The target is a Cyanovirin-N domain-containing protein from Agaricomycetes.

Target sequence: MSPNSFLLKLSTLALLTTCTIASPTTAEVQFDEVIPGPGLPTLASLGLTSADLHKPIPRATLATLTEVDPFMRKRWNNECQTWGLTSYINAVACYNYLNSLGSQDCGVDTNIIFCAVGSTYIGGSNVGGIPHTSSACVDVATGALWILNNCNIAGALVQGDAAAYGNGNLVVSIEAY

Starting minibinder sequence: MLSKEERKKERRKENRELALSLKKEIRESGDPQASFSFFQDAKLLIRNDNDEKFFKLYDKYWEKFKQ

In silico complex, binder last:
Amino acid sequence: MSPNSFLLKLSTLALLTTCTIASPTTAEVQFDEVIPGPGLPTLASLGLTSADLHKPIPRATLATLTEVDPFMRKRWNNECQTWGLTSYINAVACYNYLNSLGSQDCGVDTNIIFCAVGSTYIGGSNVGGIPHTSSACVDVATGALWILNNCNIAGALVQGDAAAYGNGNLVVSIEAY
Amino acid sequence: MLSKEERKKERRKENRELALSLKKEIRESGDPQASFSFFQDAKLLIRNDNDEKFFKLYDKYWEKFKQ
């Protein structure tokens, strides 16, 4: 099962090609654009690029998931799904966007897309039987974080629904577009 | 031949397939917000085994977005 020695010499040329591709000529093309939902701040207005949002979730933030949300247990049963799986990495970028918005209002009449990245979206749905529900976008992001941590497949694919932190009327969804 | 529980599981599977197909068609028609809205409402109704409301929802969106 051994390739001939000619192929081994091509591996040296491949290293040179890798170095050239690693140069910053097209580096930003590797990240899908983060598209805010309607009415939410543009990345430019926040001083952010899509590349800034394509970063791993800090370990300290992951540690906050040990906290039990009593509203989630009483009003909405979070659920993982597998019939609309999407990119975990792109979903993390949308999580980072929503988390960066802090107290920005993330409101929902019926259903709304909060963020899209490639073929991934994070959205919200009003399940409260009321005309409107809203949460701080950081609380929406916390619902998304539950999905990211509990519903991922090998850190590659993810789909699920989870209530926004402290608001059982607003269900956060991560899934394929 | 199928038990009541087996018929529910088959119905749920069929409804998921219908929902995925219509979601794709609405998105391809250029209305991703309507696609998202349909799919979230459909997921909830399928989760609750509410076939009657699921087919009403499906027919409403189908009439609006199918040729």

All structures and binding outcomes here are computed predictions, not measurements.

## Round 1: L44F

Once L44F is introduced, the design becomes a tighter binder in the prediction. Leucine at this position on the binder's second helix touches only target W76. Phenylalanine keeps that contact and also reaches target S125, V127 and V171, which suggests that its broad ring fills a largely nonpolar patch more completely. Polar contacts shift elsewhere, including the loss of a salt bridge between binder K23 and target E175. The L44F variant becomes the working design.

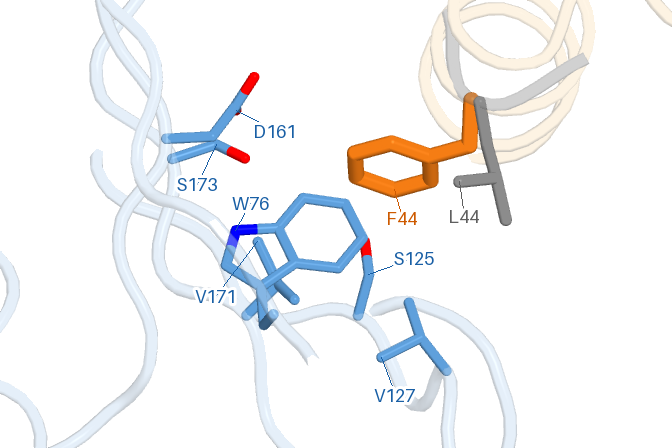
L44F, with the old side chain in gray, the new one in orange, and target residues including W76, S125, V127 and V171 in blue. In every panel, a dashed line is a polar contact in that particular model; some don't hold up in repeat predictions, and the text doesn't count them.

## Round 2: R16W

For the R16W variant, we expect binding to be far weaker than the working design's. Arginine on the first helix lies against target W83, and so does its replacement, so the contacts do not explain the drop. Pairing one aromatic ring with another evidently guarantees no benefit. R16 stays.

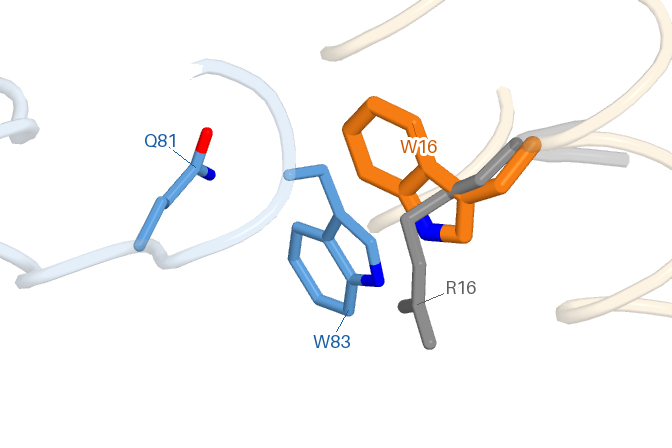
R16W beside target Q81 and W83.

## Round 3: Q33H

The next swap is Q33H, and the prediction is essentially no effect on binding. Glutamine on the second helix forms a hydrogen bond to the backbone of target N111, whereas histidine makes no lasting contact. Binder S37 gains a hydrogen bond to N111, so the lost bond may be either compensated or of little value. The working design keeps Q33.

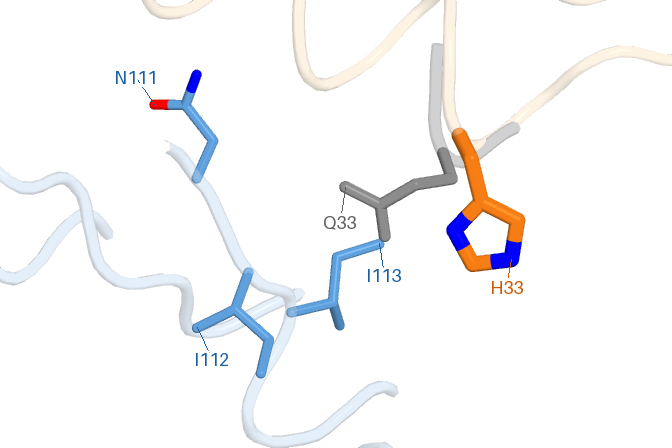
Q33H with target N111, I112 and I113.

## Round 4: F36L

For F36L, the computed consequence is a loss in complex formation. Phenylalanine on the second helix spreads across the target's strands at N111, I112, I113, Y121 and G123. Leucine retains only I113 and Y121 from this set and picks up target Y177, which binder R27 no longer touches. A flat ring probably covers this surface better than a smaller, branched side chain. F36 is retained.

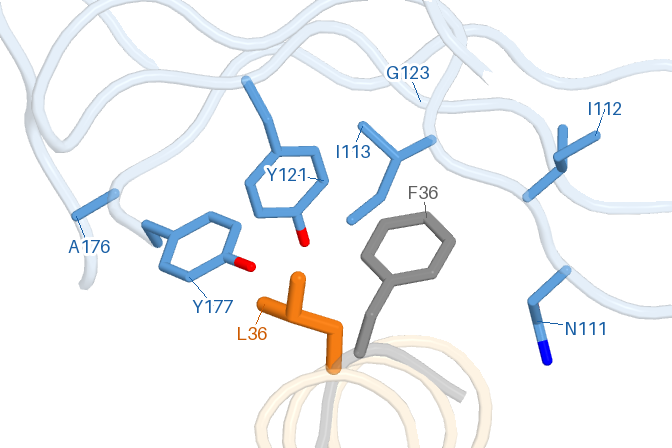
F36L among target residues including N111, I113, Y121, G123 and Y177.

## Round 5: P32S, Q40N and K60E

P32S, Q40N and K60E, applied together, yield a tighter predicted binder. On the second helix, serine 32 keeps proline's contact with target Y177 and adds a hydrogen bond to it. Asparagine 40, shorter than glutamine, preserves the hydrogen bonds to target S125 and S173 but no longer touches N111. Position 60, on the third helix, has no persistent target contact before or after. Binder K43 also loses a hydrogen bond to target S173.

Because the swaps arrive together, none can be credited individually. All three enter the working design.

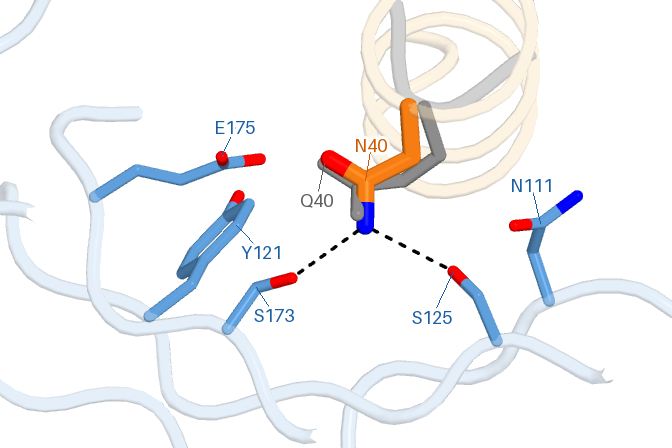
Q40N with target N111, Y121, S125, S173 and E175.

## Round 6: S35N

Engineered into the working design, S35N is predicted to tighten binding. Serine at this second-helix position does not engage the target consistently, but the longer asparagine reaches target Y177. The backbone of binder R27 now forms a hydrogen bond to that tyrosine, while binder S32 and F36 gain contacts with target Y121 and S173, respectively. The benefit plausibly comes from a closer fit around the target's last residue. N35 is carried forward.

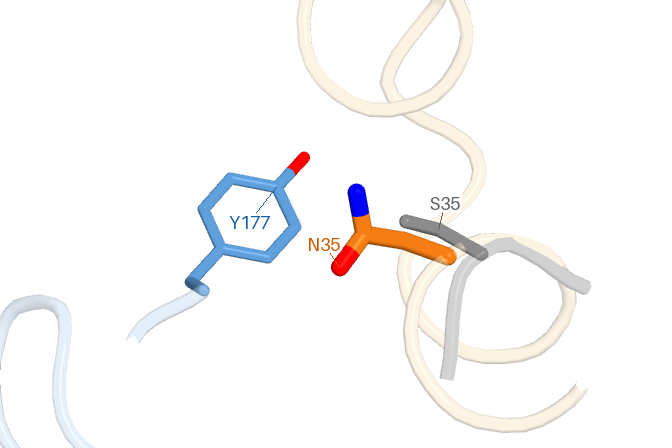
S35N beside target Y177.

## Round 7: K23I

With K23I in place, the design becomes a much weaker binder in the model. Lysine extends from the first helix to donate a hydrogen bond to the backbone of target A176 and rest against Y177. Isoleucine, shorter and lacking a side-chain donor, loses both interactions. Other contacts rearrange too, but the likely lesson is that this position needs reach and a polar tip. K23 stays.

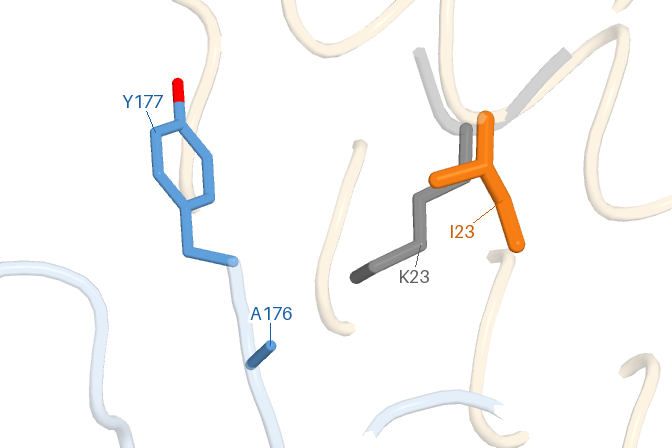
K23I with target A176 and Y177.

## Round 8: A19R

For the A19R variant, expected binding falls far below that of the working design. Alanine on the first helix only grazes target W83. Arginine makes fuller contact, but binder K23 loses its hold on target A176 and Y177, and binder F39 parts from target E175. A long, positive side chain one helical turn from K23 may crowd or repel that lysine. The swap is dropped.

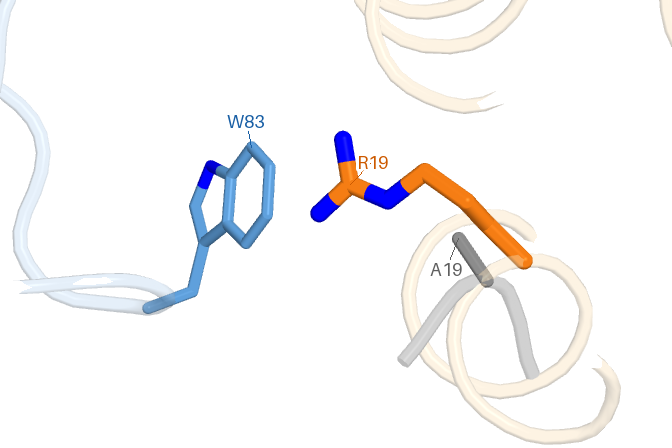
A19R next to target W83.

## Round 9: F44I

Turning to F44I, the prediction is reduced binding. In the working design, the ring meets target W76, S125, V127, D161 and V171, while isoleucine reaches only V127. Together with the leucine of round 1, this suggests that hydrophobicity alone is insufficient and that the site favors the size and shape of a ring. F44 remains.

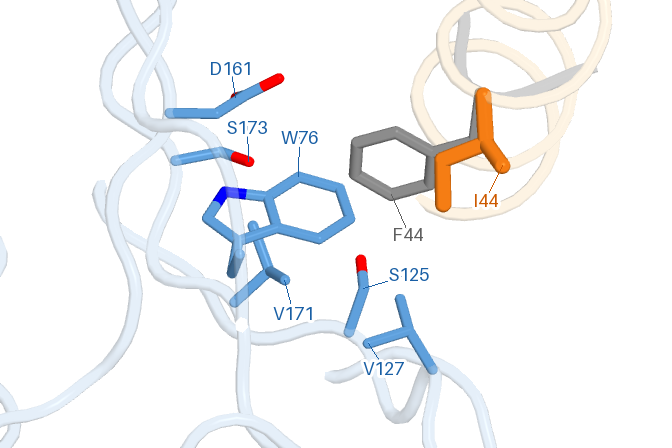
F44I among target residues including W76, S125, V127, D161 and V171.

## Round 10: R27Q

The modelled consequence of R27Q for complex formation is no real difference. Both residues lie against target Y177 from the first helix and hydrogen-bond to it through their own backbone. Glutamine adds a bond to the tyrosine's backbone, with no evident benefit. The positive charge therefore seems dispensable, although the working design keeps R27.

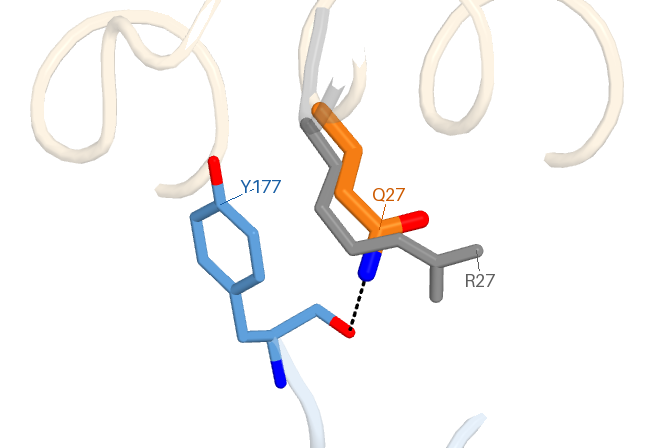
R27Q beside target Y177.

## Round 11: A19I

A19I, applied to the working design, yields a binder predicted to be about equivalent. Isoleucine settles against target W83, which alanine only brushes, and binder I46 also gains contact there. Meanwhile, binder F36 loses contact with target S173. Unlike arginine in round 8, isoleucine leaves the contacts of binder K23 intact, which may be why its extra bulk is tolerated. A19 is kept.

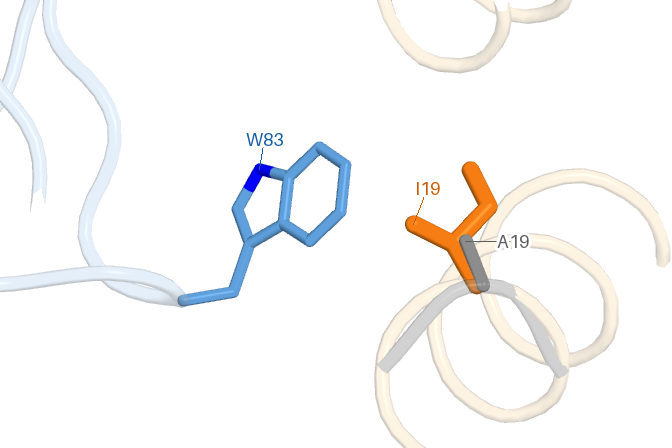
A19I next to target W83.

## Round 12: R47Y

Built into the working design, R47Y loosens predicted binding. From the second helix, arginine lies along target W76, hydrogen-bonds to the backbone of N77 and forms a salt bridge with E79. Tyrosine merely rests against E79. This target loop appears to favor a flexible, positive side chain whose polar interactions a neutral ring does not reproduce. R47 stays.

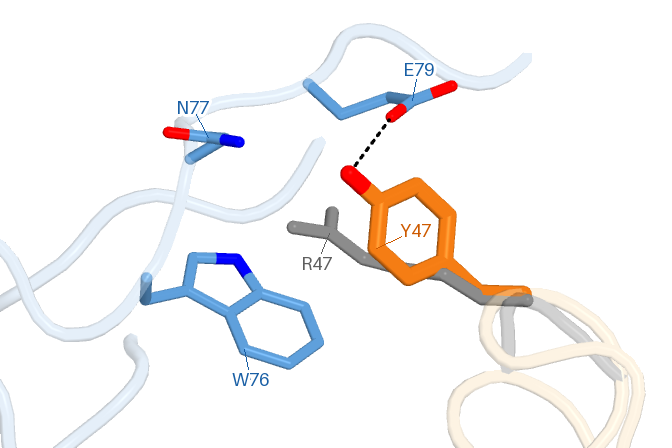
R47Y with target W76, N77 and E79.

## Round 13: F39K

Once F39K is introduced, the design is predicted to bind more weakly. Lysine on the second helix keeps phenylalanine's contacts with target W83 and E175, adding a salt bridge to E175 and a hydrogen bond to the backbone of A176. However, binder K23 loses target A176 and Y177, and binder S32 loses target Y121. The two lysines may compete for one site, so that the new bonds come at the cost of existing ones. F39 is retained.

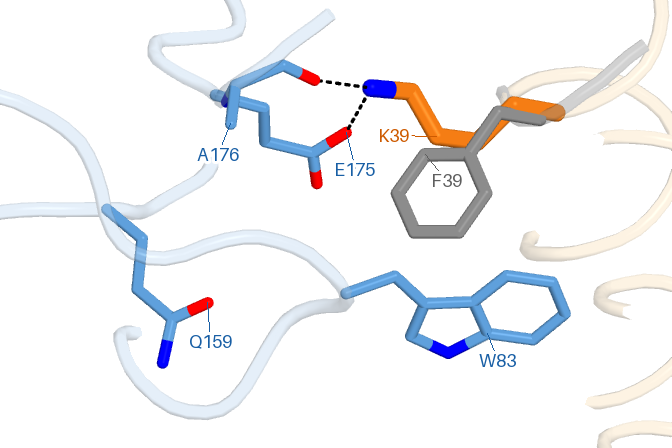
F39K with target W83, Q159, E175 and A176.

## Round 14: F36Y

For the F36Y variant, we expect binding on par with the working design's. Tyrosine covers much of the same strand surface and adds hydrogen bonds to the backbone of target G123 and G124, while giving up contact with S173 and E175. The new bonds may only offset those losses and the cost of removing water from the hydroxyl. The result fits the preference for a ring inferred in round 4, and F36 stays.

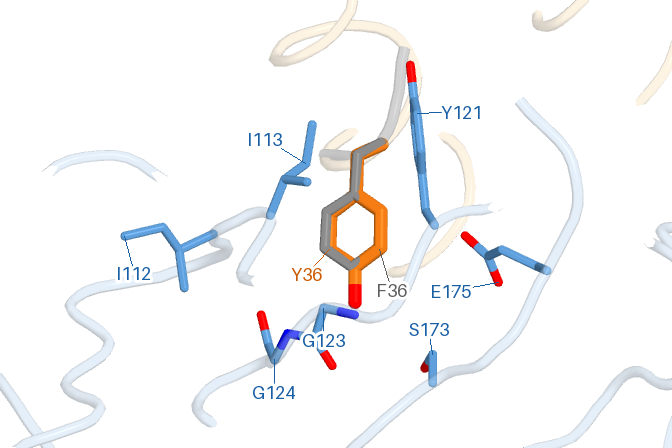
F36Y among target residues including I113, Y121, G123 and G124.

## Round 15: F44D

For F44D, the prediction is sharply reduced binding. Aspartate gives up the ring's broad contact and only skims target W76. It probably leaves the nonpolar patch uncovered while bringing a negative charge near target D161. A new salt bridge from binder R47 to D161 does not rescue the variant, and R47 also loses its bond to the backbone of target N77. The swap is set aside.

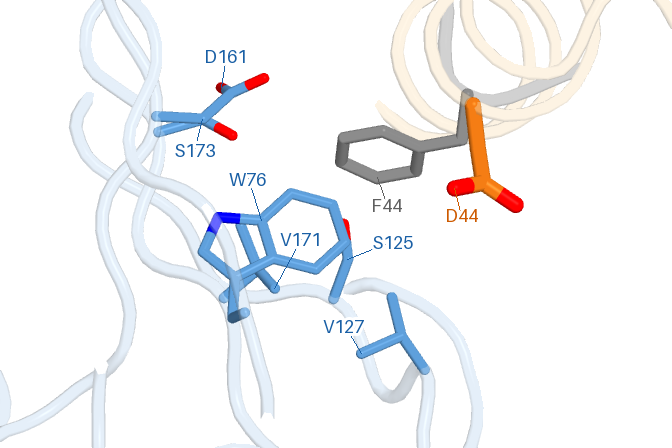
F44D among target residues including W76, V127, D161 and V171.

## Round 16: Q33L

With Q33L, computed complex formation is about unchanged. Leucine cannot make glutamine's hydrogen bond to the backbone of target N111 and has only glancing contact with N111, I112 and I113. Since histidine also gives up this bond without a clear penalty, it probably contributes little. The working design keeps Q33.

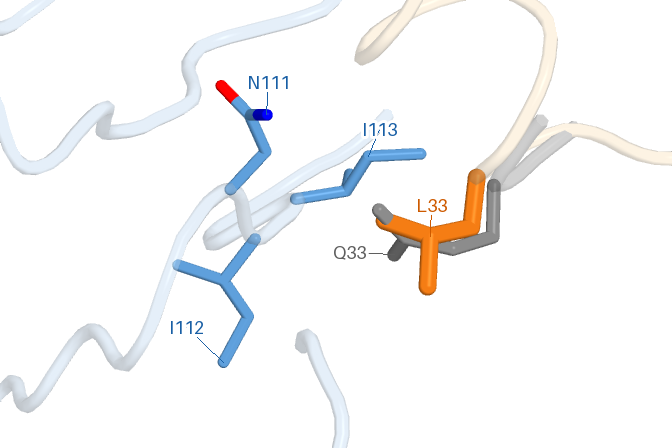
Q33L with target N111, I112 and I113.

## The resulting design

The best design overall is the one reached in round 6, carrying P32S, S35N, Q40N, L44F and K60E. It is predicted to bind far better than the starting design, and its interface is modelled with confidence.

Final sequence: MLSKEERKKERRKENRELALSLKKEIRESGDSQANFSFFNDAKFLIRNDNDEKFFKLYDEYWEKFKQ

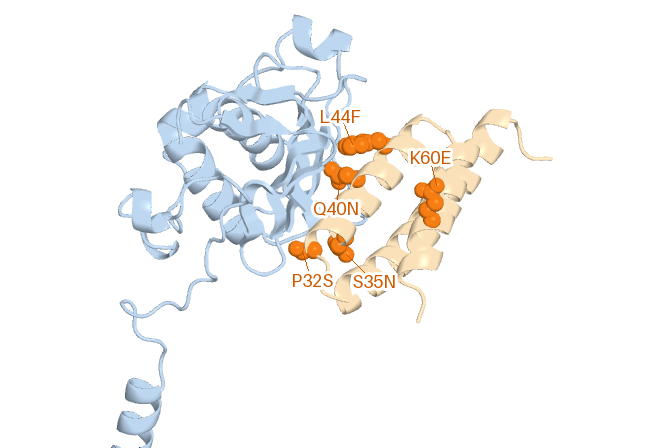
The whole final complex, with the target in pale blue, the binder in pale orange and the side chains that differ from the start as orange spheres.

## What the target wants from a binder

The predictions favor an interface carried mainly by the binder's second helix, with aromatic rings at two sites. Position 36 takes phenylalanine or tyrosine over the target strands around I113 and Y121. Position 44 does best with phenylalanine, among the residues tried, against target W76, V127 and V171. Between them, binder position 39 favors phenylalanine over lysine beside target W83.

Around these rings, the predictions favor polar side chains with enough reach: binder K23 for target A176 and Y177, binder N35 for Y177, and binder R47 for the target loop at W76, N77 and E79. Binder S32, N40 and E60 are supported only as a group. Binder K43 forms salt bridges with target D161 and E175, although its importance is untested. Binder positions 27 and 33 tolerate the swaps tried, and position 19 accepts alanine or isoleucine.

The changes to avoid in the binder, by these predictions, are smaller aliphatic residues at 36 or 44, aspartate at 44, tryptophan at 16 and tyrosine at 47. So are swaps that cost K23 its contacts, whether by replacing it with isoleucine or by adding a positive side chain at 19 or 39.